The target is the DUF365 domain-containing protein from Methanosarcinales, and the binder is a 63-residue minibinder.

Target sequence: MTLSSPFAVIYPLPSHLASRILNGKKSVFVKYPTHETISPKLASCKKLLFYISSSNKEIAGEADIVSIKLMILSDGVSEYGNRLFLTGDELREYSGGRDNKKMMVFVLGEIAKYPEAKCLGRGITMVGEYMSKEEYDDLVGDLI

Starting binder sequence: GVSEEEFEMAYETYEMIRERFRKKGLKMKLTIEDYERMRREGSKEALFDFVDALEEAQEELLN

Folding the sequences together gives this model.
């Protein structure tokens, strides 16, 4: 087991939803966690990477994680409005009766679509996967 | 309701984690019958319960 703290978290999205964020029009991502907590591993992450679930298993881009908050759906819509990557109607459909369960709200910055999508060399589960700084550097080719 | 895309993602995740258990010689408690039960029920709640089990299994592999 690696001893490195995670640097990034990878979540899968359908291409059309990921593009709303990666084209710069939307900056707030949400998901429902298994537990209504933000784990220490997730809290240590600096980057969110977007895996395209219906493609050739590619990562299409990244963003900085500015903050992660737990809030119920109505509070998220009220606070972030059009910045949310889902419309109000889409979010209500997505919630599926979980309106009173807190969702994780990721406020994103430094959103960057990669010129070419990157192959990770392994599959990504829908529950998300962590990546160390070394793995991230290998993926994006950062030298420093 | 649960979309076909959501069912596919859950199934693909299940298969990925099952193969990781198999490669490590570990026995996975979550089974295809659990997936089929979730799919038969077809509610968002059933999906989320199954996804919670997938996450727990994935965490077990990492430790």
């Amino acid at each position: 087991m690696t001893l490195s703290s995670p640097f990034a978290v990878i979540y899968p999205l359908p291409s059309h939803l990921a593009s709303r964020i990666l084209n710069g029009k939307k900056s707030v991502f949400v998901k429902y966690p298994t537990h209504e907590t933000i784990s220490p591993k997730l809290a240590s992450c600096k980057k969110l990477l977007f895996y395209i679930s219906s493609s050739n298993k590619e990562i299409a881009g990244e963003a900085d994680i500015v903050s992660i908050k737990l809030m119920i759906l109505s509070d998220g819509v009220s606070e972030y409005g059009n910045r949310l990557f889902l419309t109000g109607d889409e979010l209500r459909e997505y919630s599926g009766g979980r309106d009173n369960k807190k969702m994780m709200v990721f406020v994103l910055g430094e959103i960057a679509k990669y010129p070419e999508a990157k192959c990770l060399g392994r599959g990504i589960t829908m529950v998300g996967e962590y990546m160390s700084k070394e793995e991230y550097d290998d993926l994006v080719g950062d030298l420093i | 309701g649960v979309s076909e895309e959501e069912f596919e993602m859950a199934y693909e995740t299940y298969e990925m984690i099952r193969e990781r258990f198999r490669k490590k010689g570990l026995k996975m408690k979550l089974t295809i019958e659990d997936y089929e039960r979730m799919r038969r029920e077809g509610s968002k709640e059933a999906l989320f319960d199954f996804v919670d089990a997938l996450e727990e299994a994935q965490e077990e592999l990492l430790n």

Every structure and every binding effect described here is computed rather than measured; the effects are plausible, but they remain predictions.

## Round 1: D52V

Within the binder, the D52V change is predicted to leave affinity for the target about the same, and the starting design remains the best design so far. Position 52 lies on the binder's third helix, where Asp52 hydrogen-bonds to the target's Thr34 and also rests against it. Val52 cannot make that hydrogen bond but keeps the packing. The retained contact may offset the lost polar one, since a small nonpolar side chain can still sit against the methyl group of a threonine.

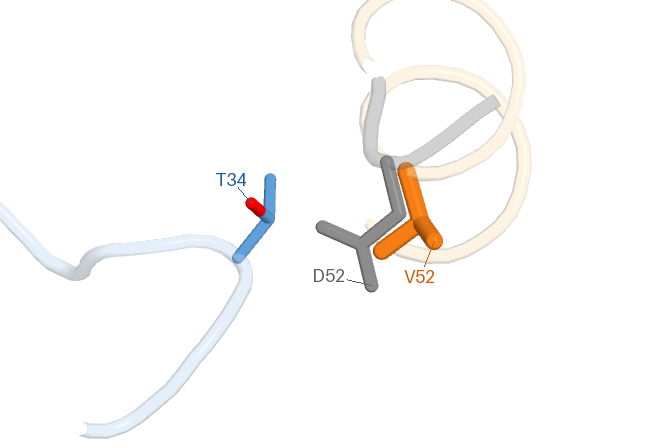
Binder replacement D52V beside target residue Thr34, with the old side chain in gray, the new one in orange and the target in blue. Here and below, any dashes link polar atoms that lie close in one sampled model; the description keeps to bonds found in a majority of the models.

## Round 2: F48Q

As a result of F48Q, predicted affinity holds at about the same level, and the replacement is not carried forward. Phe48, on the binder's third helix, packs against the target's Arg98, and Gln48 does the same. Elsewhere, the binder's Met9 loses its contact with the target's Pro12. An aromatic ring and a polar amide differ greatly, yet both can lie along the long side chain of an arginine, which may be why the exchange costs so little.

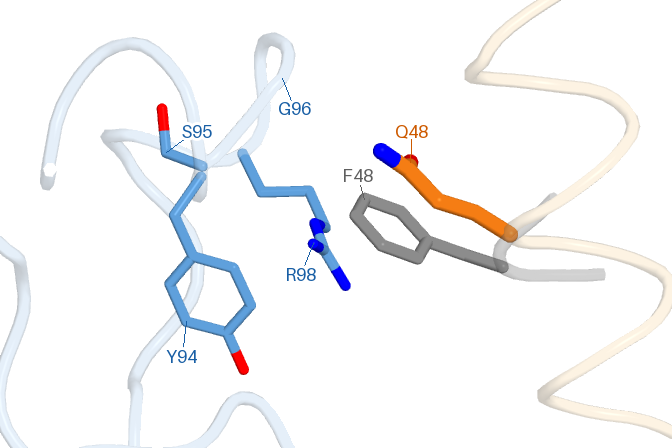
Binder replacement F48Q near target residues Tyr94, Ser95, Gly96 and Arg98.

## Round 3: R20H

Versus the best design so far, still the starting one, the R20H variant is probably a far weaker binder, so Arg20 stays. Arg20, on the binder's first helix, forms a salt bridge with the target's Glu129, although it also sits close to the like-charged Arg122. The model does not place His20 with confidence, so its new contacts cannot be read. Histidine is shorter and mostly uncharged at neutral pH, and the likely cost is the loss of a dependable partner for Glu129.

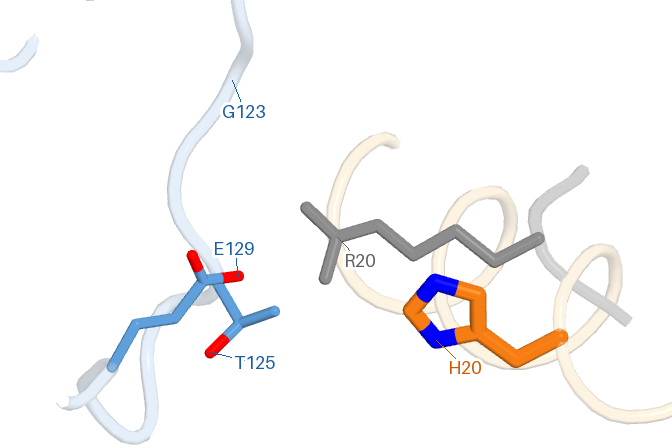
Binder replacement R20H near target residues Gly123, Thr125 and Glu129.

## Round 4: Y14F

The computed effect of Y14F in the binder is that it strengthens binding to the target by a large margin. Phe14 is carried forward in a new best design. The replacement removes one hydroxyl group from a side chain on the binder's first helix, and neither Tyr14 nor Phe14 has a steady contact with the target. Elsewhere, the binder's Leu62 gains packing on the target's Tyr130, while Met9 loses its contact with Pro12. These small shifts do not clearly explain so large a gain.

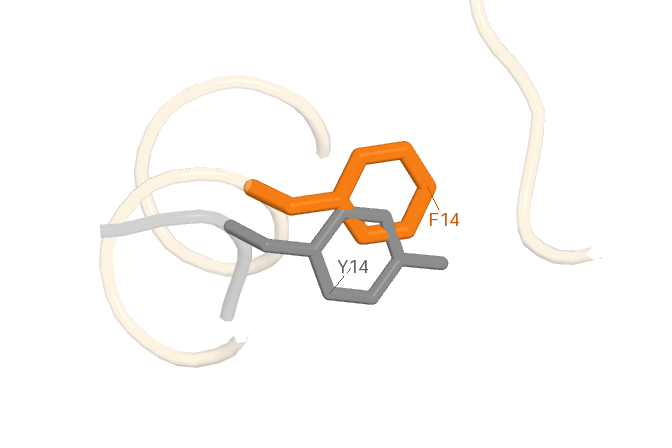
Binder replacement Y14F, with no target residue close enough to be drawn.

## Round 5: F48S + E55L + E59P

Think of F48S + E55L + E59P as a large predicted downgrade to binding; none of the three is kept. All lie on the binder's third helix. In the best design so far, Phe48 packs on the target's Ser95, Gly96 and Arg98. Glu55 hydrogen-bonds to Thr34 and packs on Thr34 and Val127, and Glu59 makes only slight contact with Tyr130. The variant has no reliably modelled pose, so the blame cannot be divided. One plausible contributor is Leu55, whose nonpolar side chain cannot replace the hydrogen bond to Thr34.

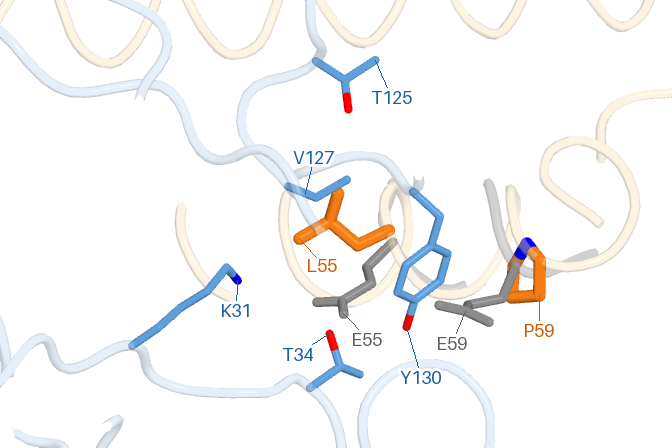
Binder replacements E55L and E59P, laid onto the earlier design's pose, near target residues Lys31, Thr34, Thr125, Val127 and Tyr130.

## Round 6: R20H

Adding R20H to the binder, now in the background that carries Phe14, should make binding far weaker. Arg20 is retained. As before, Arg20 pairs with the target's Glu129 despite the nearby Arg122, and His20 has no position the model trusts. The same replacement has now been tried in two backgrounds with the same predicted result. This fits the inference that a lasting positive charge matters opposite Glu129.

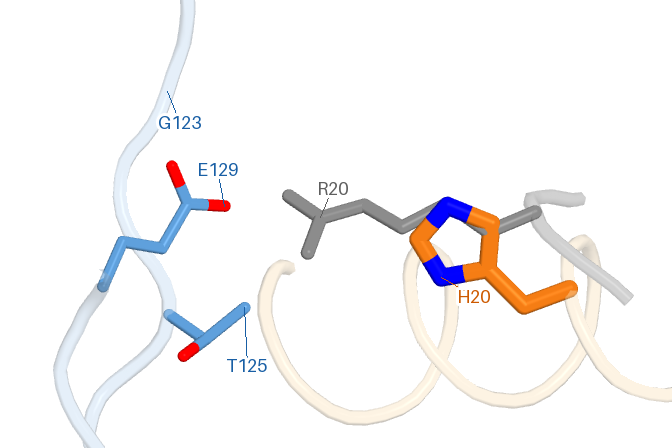
Binder replacement R20H, in the design carrying Phe14, near target residues Gly123, Thr125 and Glu129.

## Round 7: M9V + F48V + Q58Y

Within the binder, the combined M9V + F48V + Q58Y change is predicted to decrease affinity for the target greatly, and it is dropped. Met9, on the first helix, packs on the target's Met126. On the third helix, Phe48 covers Ser95, Gly96 and Arg98, while the side chain of Gln58 hydrogen-bonds to Thr125 and to the backbone of Gly128 and packs on Thr125 and Val127. None of the new side chains is placed confidently, and no single one can be held responsible. The bulk of Tyr58 may be hard to fit where Gln58 is so closely engaged.

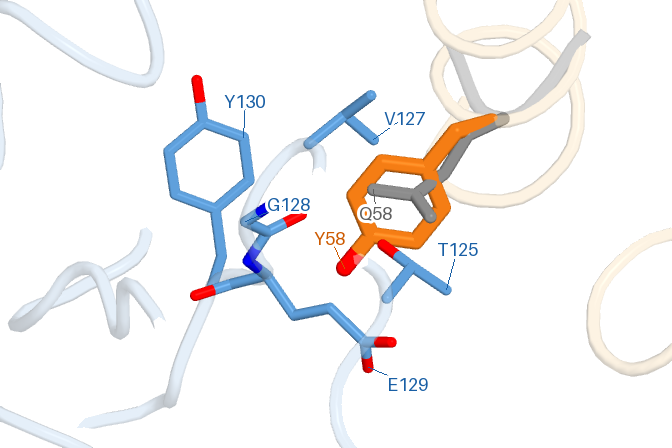
Binder replacement Q58Y, laid onto the earlier design's pose, near target residues Thr125, Val127, Gly128, Glu129 and Tyr130.

## Round 8: E56D

As a result of E56D, predicted affinity increases, and Asp56 joins Phe14 in a new best design. On the binder's third helix, Glu56 hydrogen-bonds to the target's His35 and packs on Thr34. Asp56 is shorter by one carbon; it keeps the hydrogen bond but gives up the packing. The contacts therefore show what is preserved, not why binding should improve. A shorter acid may simply suit the space beside His35 better.

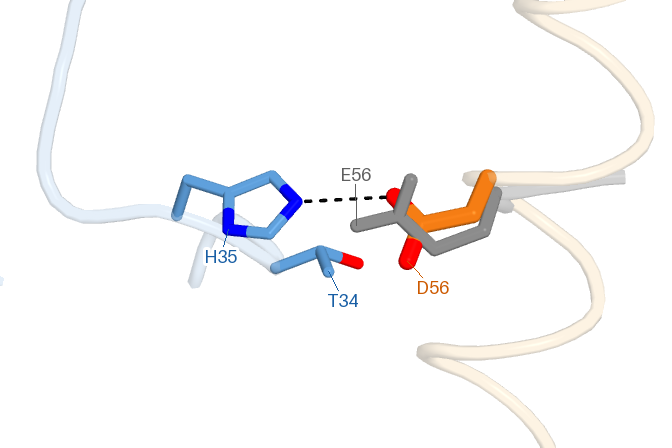
Binder replacement E56D beside target residues Thr34 and His35.

## Round 9: F48K + D52S + E59K

Versus the best design so far, the F48K + D52S + E59K variant is probably a far weaker binder, and all three replacements are discarded. Before the change, Phe48 packs on the target's Gly96 and Arg98, Asp52 hydrogen-bonds to Thr34 and rests against it, and Glu59 lightly touches Lys41 and Tyr130. The modelled pose of the variant is not dependable. Two of the replacements introduce lysines near the target's positive Arg98 and Lys41, so charge repulsion is a reasonable suspect, though the round does not isolate it.

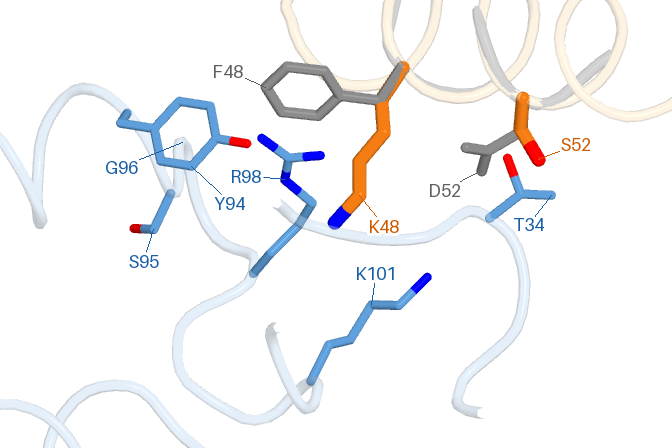
Binder replacements F48K and D52S, laid onto the earlier design's pose, near target residues Thr34, Tyr94, Ser95, Gly96, Arg98 and Lys101.

## Round 10: T13S

The predicted effect of T13S in the binder is that it weakens binding to the target, so Thr13 stays in this background. Thr13, on the first helix, packs on the target's Thr125 and Met126, and its side chain hydrogen-bonds to the backbone of Met126. Ser13 keeps all of these contacts. What it lacks is threonine's methyl group, and slightly thinner packing may account for the loss, although the listed contacts do not show it.

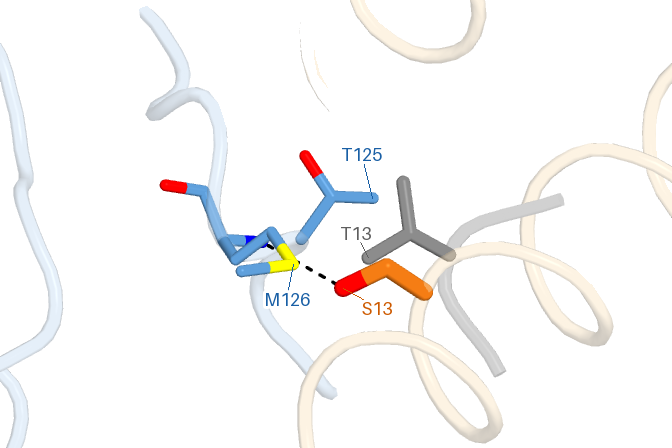
Binder replacement T13S beside target residues Thr125 and Met126.

## Round 11: K44M

Think of K44M as a predicted downgrade to binding; it is not adopted. Lys44, on the binder's third helix, lies at the edge of the contact and only lightly meets the target's Glu93 and Gly96. Met44 has no steady contact with the target at all, while the binder's Gln58 gains packing on Thr125. Methionine has similar length but no charge, so the likely loss is the attraction between Lys44 and the acidic Glu93.

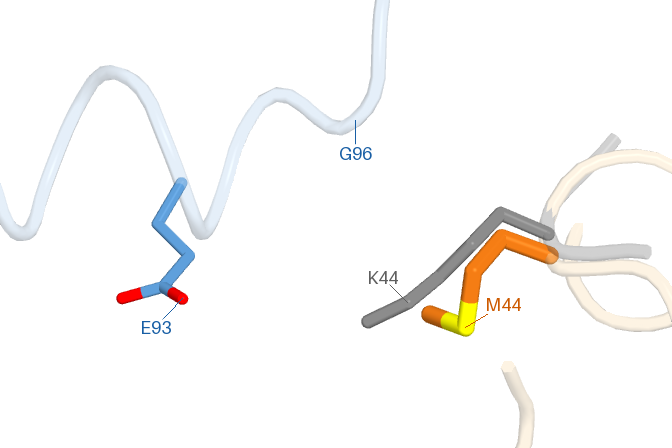
Binder replacement K44M near target residues Glu93 and Gly96.

## Round 12: E55F

Adding E55F to the binder should make binding far weaker, and Glu55 is kept. Glu55 hydrogen-bonds to the target's Thr34 and packs on Thr34 and Val127. Phe55 holds both packing contacts and adds one with His35, but it cannot form the hydrogen bond. The binder's Asp52 also loses its hydrogen bond to Thr34, and Leu62 loses its packing on Lys41. Extra aromatic surface apparently does not repay the loss of polar contacts here.

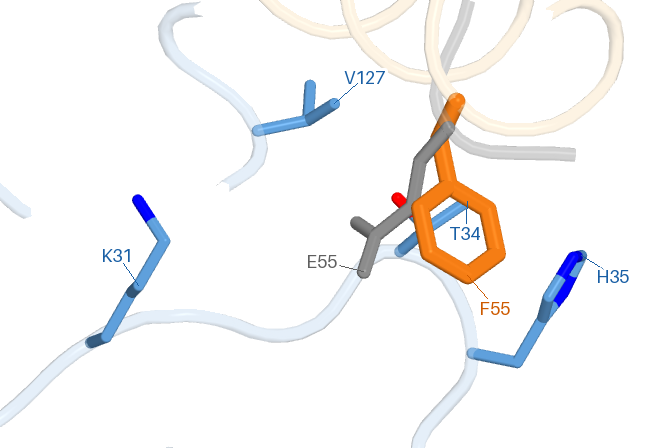
Binder replacement E55F near target residues Lys31, Thr34, His35 and Val127.

## Round 13: F48I + V51E + E55K

Within the binder, the F48I + V51E + E55K change is predicted to decrease affinity for the target greatly, and the best design so far is unchanged. On its third helix, Phe48 packs on the target's Gly96 and Arg98, Val51 packs on Met126, and Glu55 hydrogen-bonds to Thr34 while packing on Thr34 and Val127. The new side chains cannot be located reliably, and the three effects cannot be separated. One possible cost is the charge of Glu51, placed where a nonpolar valine had met the nonpolar Met126.

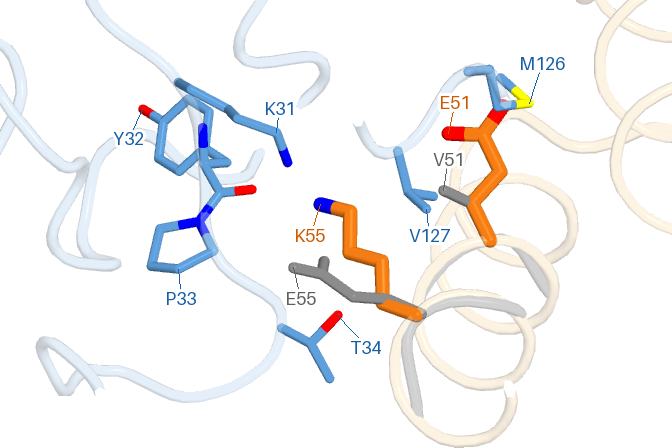
Binder replacements V51E and E55K, laid onto the earlier design's pose, near target residues Lys31, Tyr32, Pro33, Thr34, Met126 and Val127.

## Round 14: L26K

As a result of L26K, predicted affinity holds at about the same level, and Leu26 remains. This residue sits in a loop of the binder, and neither Leu26 nor Lys26 has a steady contact with the target. The one change noted at the interface is that Gln58 gains packing on the target's Thr125. With the altered side chain away from the target, its charge probably has little to act on.

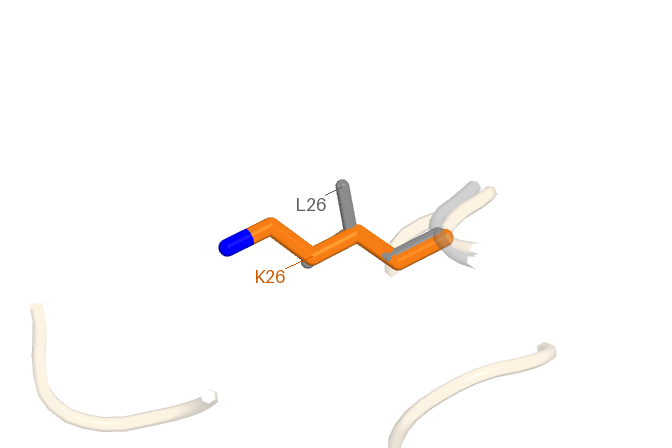
Binder replacement L26K in a loop, with no target residue close enough to be drawn.

## Round 15: R20Q + D56H + L62K

Versus the best design so far, the R20Q + D56H + L62K variant is probably a far weaker binder, and none of its replacements is carried forward. Arg20 forms the salt bridge with the target's Glu129, Asp56 hydrogen-bonds to His35, and Leu62, near the end of the third helix, packs on Lys41 and Tyr130. The variant's pose is too uncertain to show what replaces these contacts. Gln20 has no charge to offer Glu129, which may contribute, but the other two replacements could matter as well.

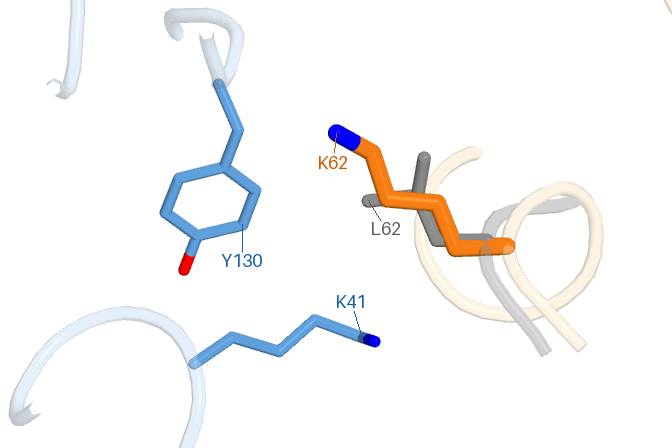
Binder replacement L62K, laid onto the earlier design's pose, near target residues Lys41 and Tyr130.

## Round 16: M9E

The modelled effect of M9E in the binder is that it leaves binding to the target about as it is, and Met9 is retained for now. Met9, on the first helix, packs on the target's Met126, and Glu9 does too. Gln58 also gains packing on Thr125. The carbon chain of a glutamate can still lie against a methionine, which may be why the added charge is tolerated.

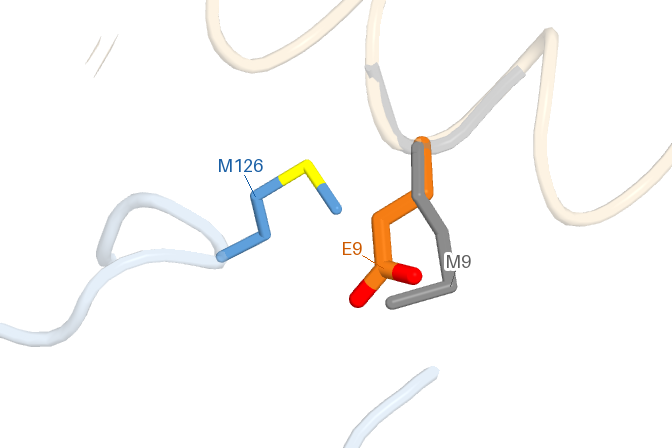
Binder replacement M9E beside target residue Met126.

## Round 17: M9E + T13S + L47F

Think of M9E + T13S + L47F as a predicted upgrade to binding; all three replacements are carried forward in a new best design. Glu9 still packs on the target's Met126, and Ser13 keeps its packing on Thr125 and Met126 and its side-chain hydrogen bond to the backbone of Met126. The new contact comes from the third helix, where Leu47 has no steady contact with the target but Phe47 packs on Met126. That larger aromatic surface may help. However, L47F is not tested alone, so the gain could also depend on the combination.

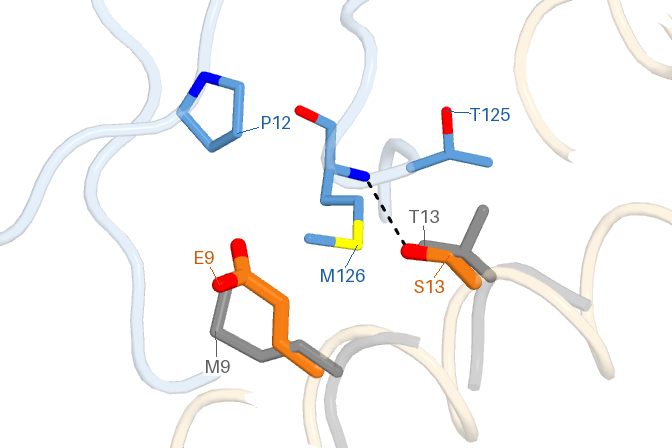
Binder replacements M9E and T13S near target residues Pro12, Thr125 and Met126.

## The final design

The best design overall is the one from round 17. It carries Y14F, E56D, M9E, T13S and L47F, and is predicted to bind far better than the starting design.

Final binder sequence: GVSEEEFEEAYESFEMIRERFRKKGLKMKLTIEDYERMRREGSKEAFFDFVDALEDAQEELLN

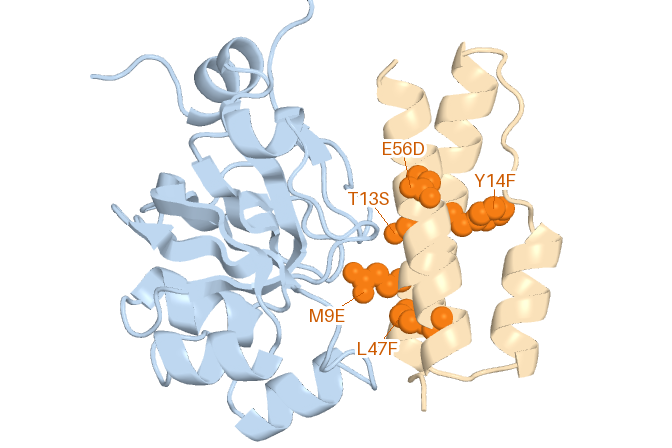
The whole final complex, with the target in pale blue, the binder in pale orange and the side chains that differ from the start as orange spheres.

## What this target asks of a binder

The predictions favor two binder helices that surround the target's Met126 and reach polar partners on either side. The clearest requirement is a positive charge at position 20, opposite Glu129: Arg20 fails to give way to histidine in two backgrounds, and glutamine appears only in a much weaker combination. Position 55 favors glutamate, which both hydrogen-bonds to Thr34 and packs; phenylalanine alone is costly, and leucine and lysine fare badly in company. Lys44 is preferred to methionine, and in the final model it forms a salt bridge with Glu93. Asp56 is preferred to glutamate beside His35.

Around Met126, the final model gathers nonpolar side chains at positions 47, 51 and 54. Phe47 is promising but untested alone. Position 9 accepts methionine or glutamate. At position 13, a small hydroxyl side chain keeps the hydrogen bond to the backbone of Met126; threonine is better than serine when only that residue changes, yet serine is accepted in the final combination.

Some positions are more forgiving. Asp52 can become valine, and Phe48 can become glutamine, with little predicted change. Val51, Gln58 and Leu62 have useful contacts, but their replacements are seen only in groups, so their individual importance stays open. Phe14 brings a large predicted gain without touching the target, a reminder that contacts alone do not explain everything.

The predictions advise against removing the charge at position 20, trading the acid at 55 for a nonpolar or aromatic side chain, and, more tentatively, placing extra lysines near Arg98 and Lys41.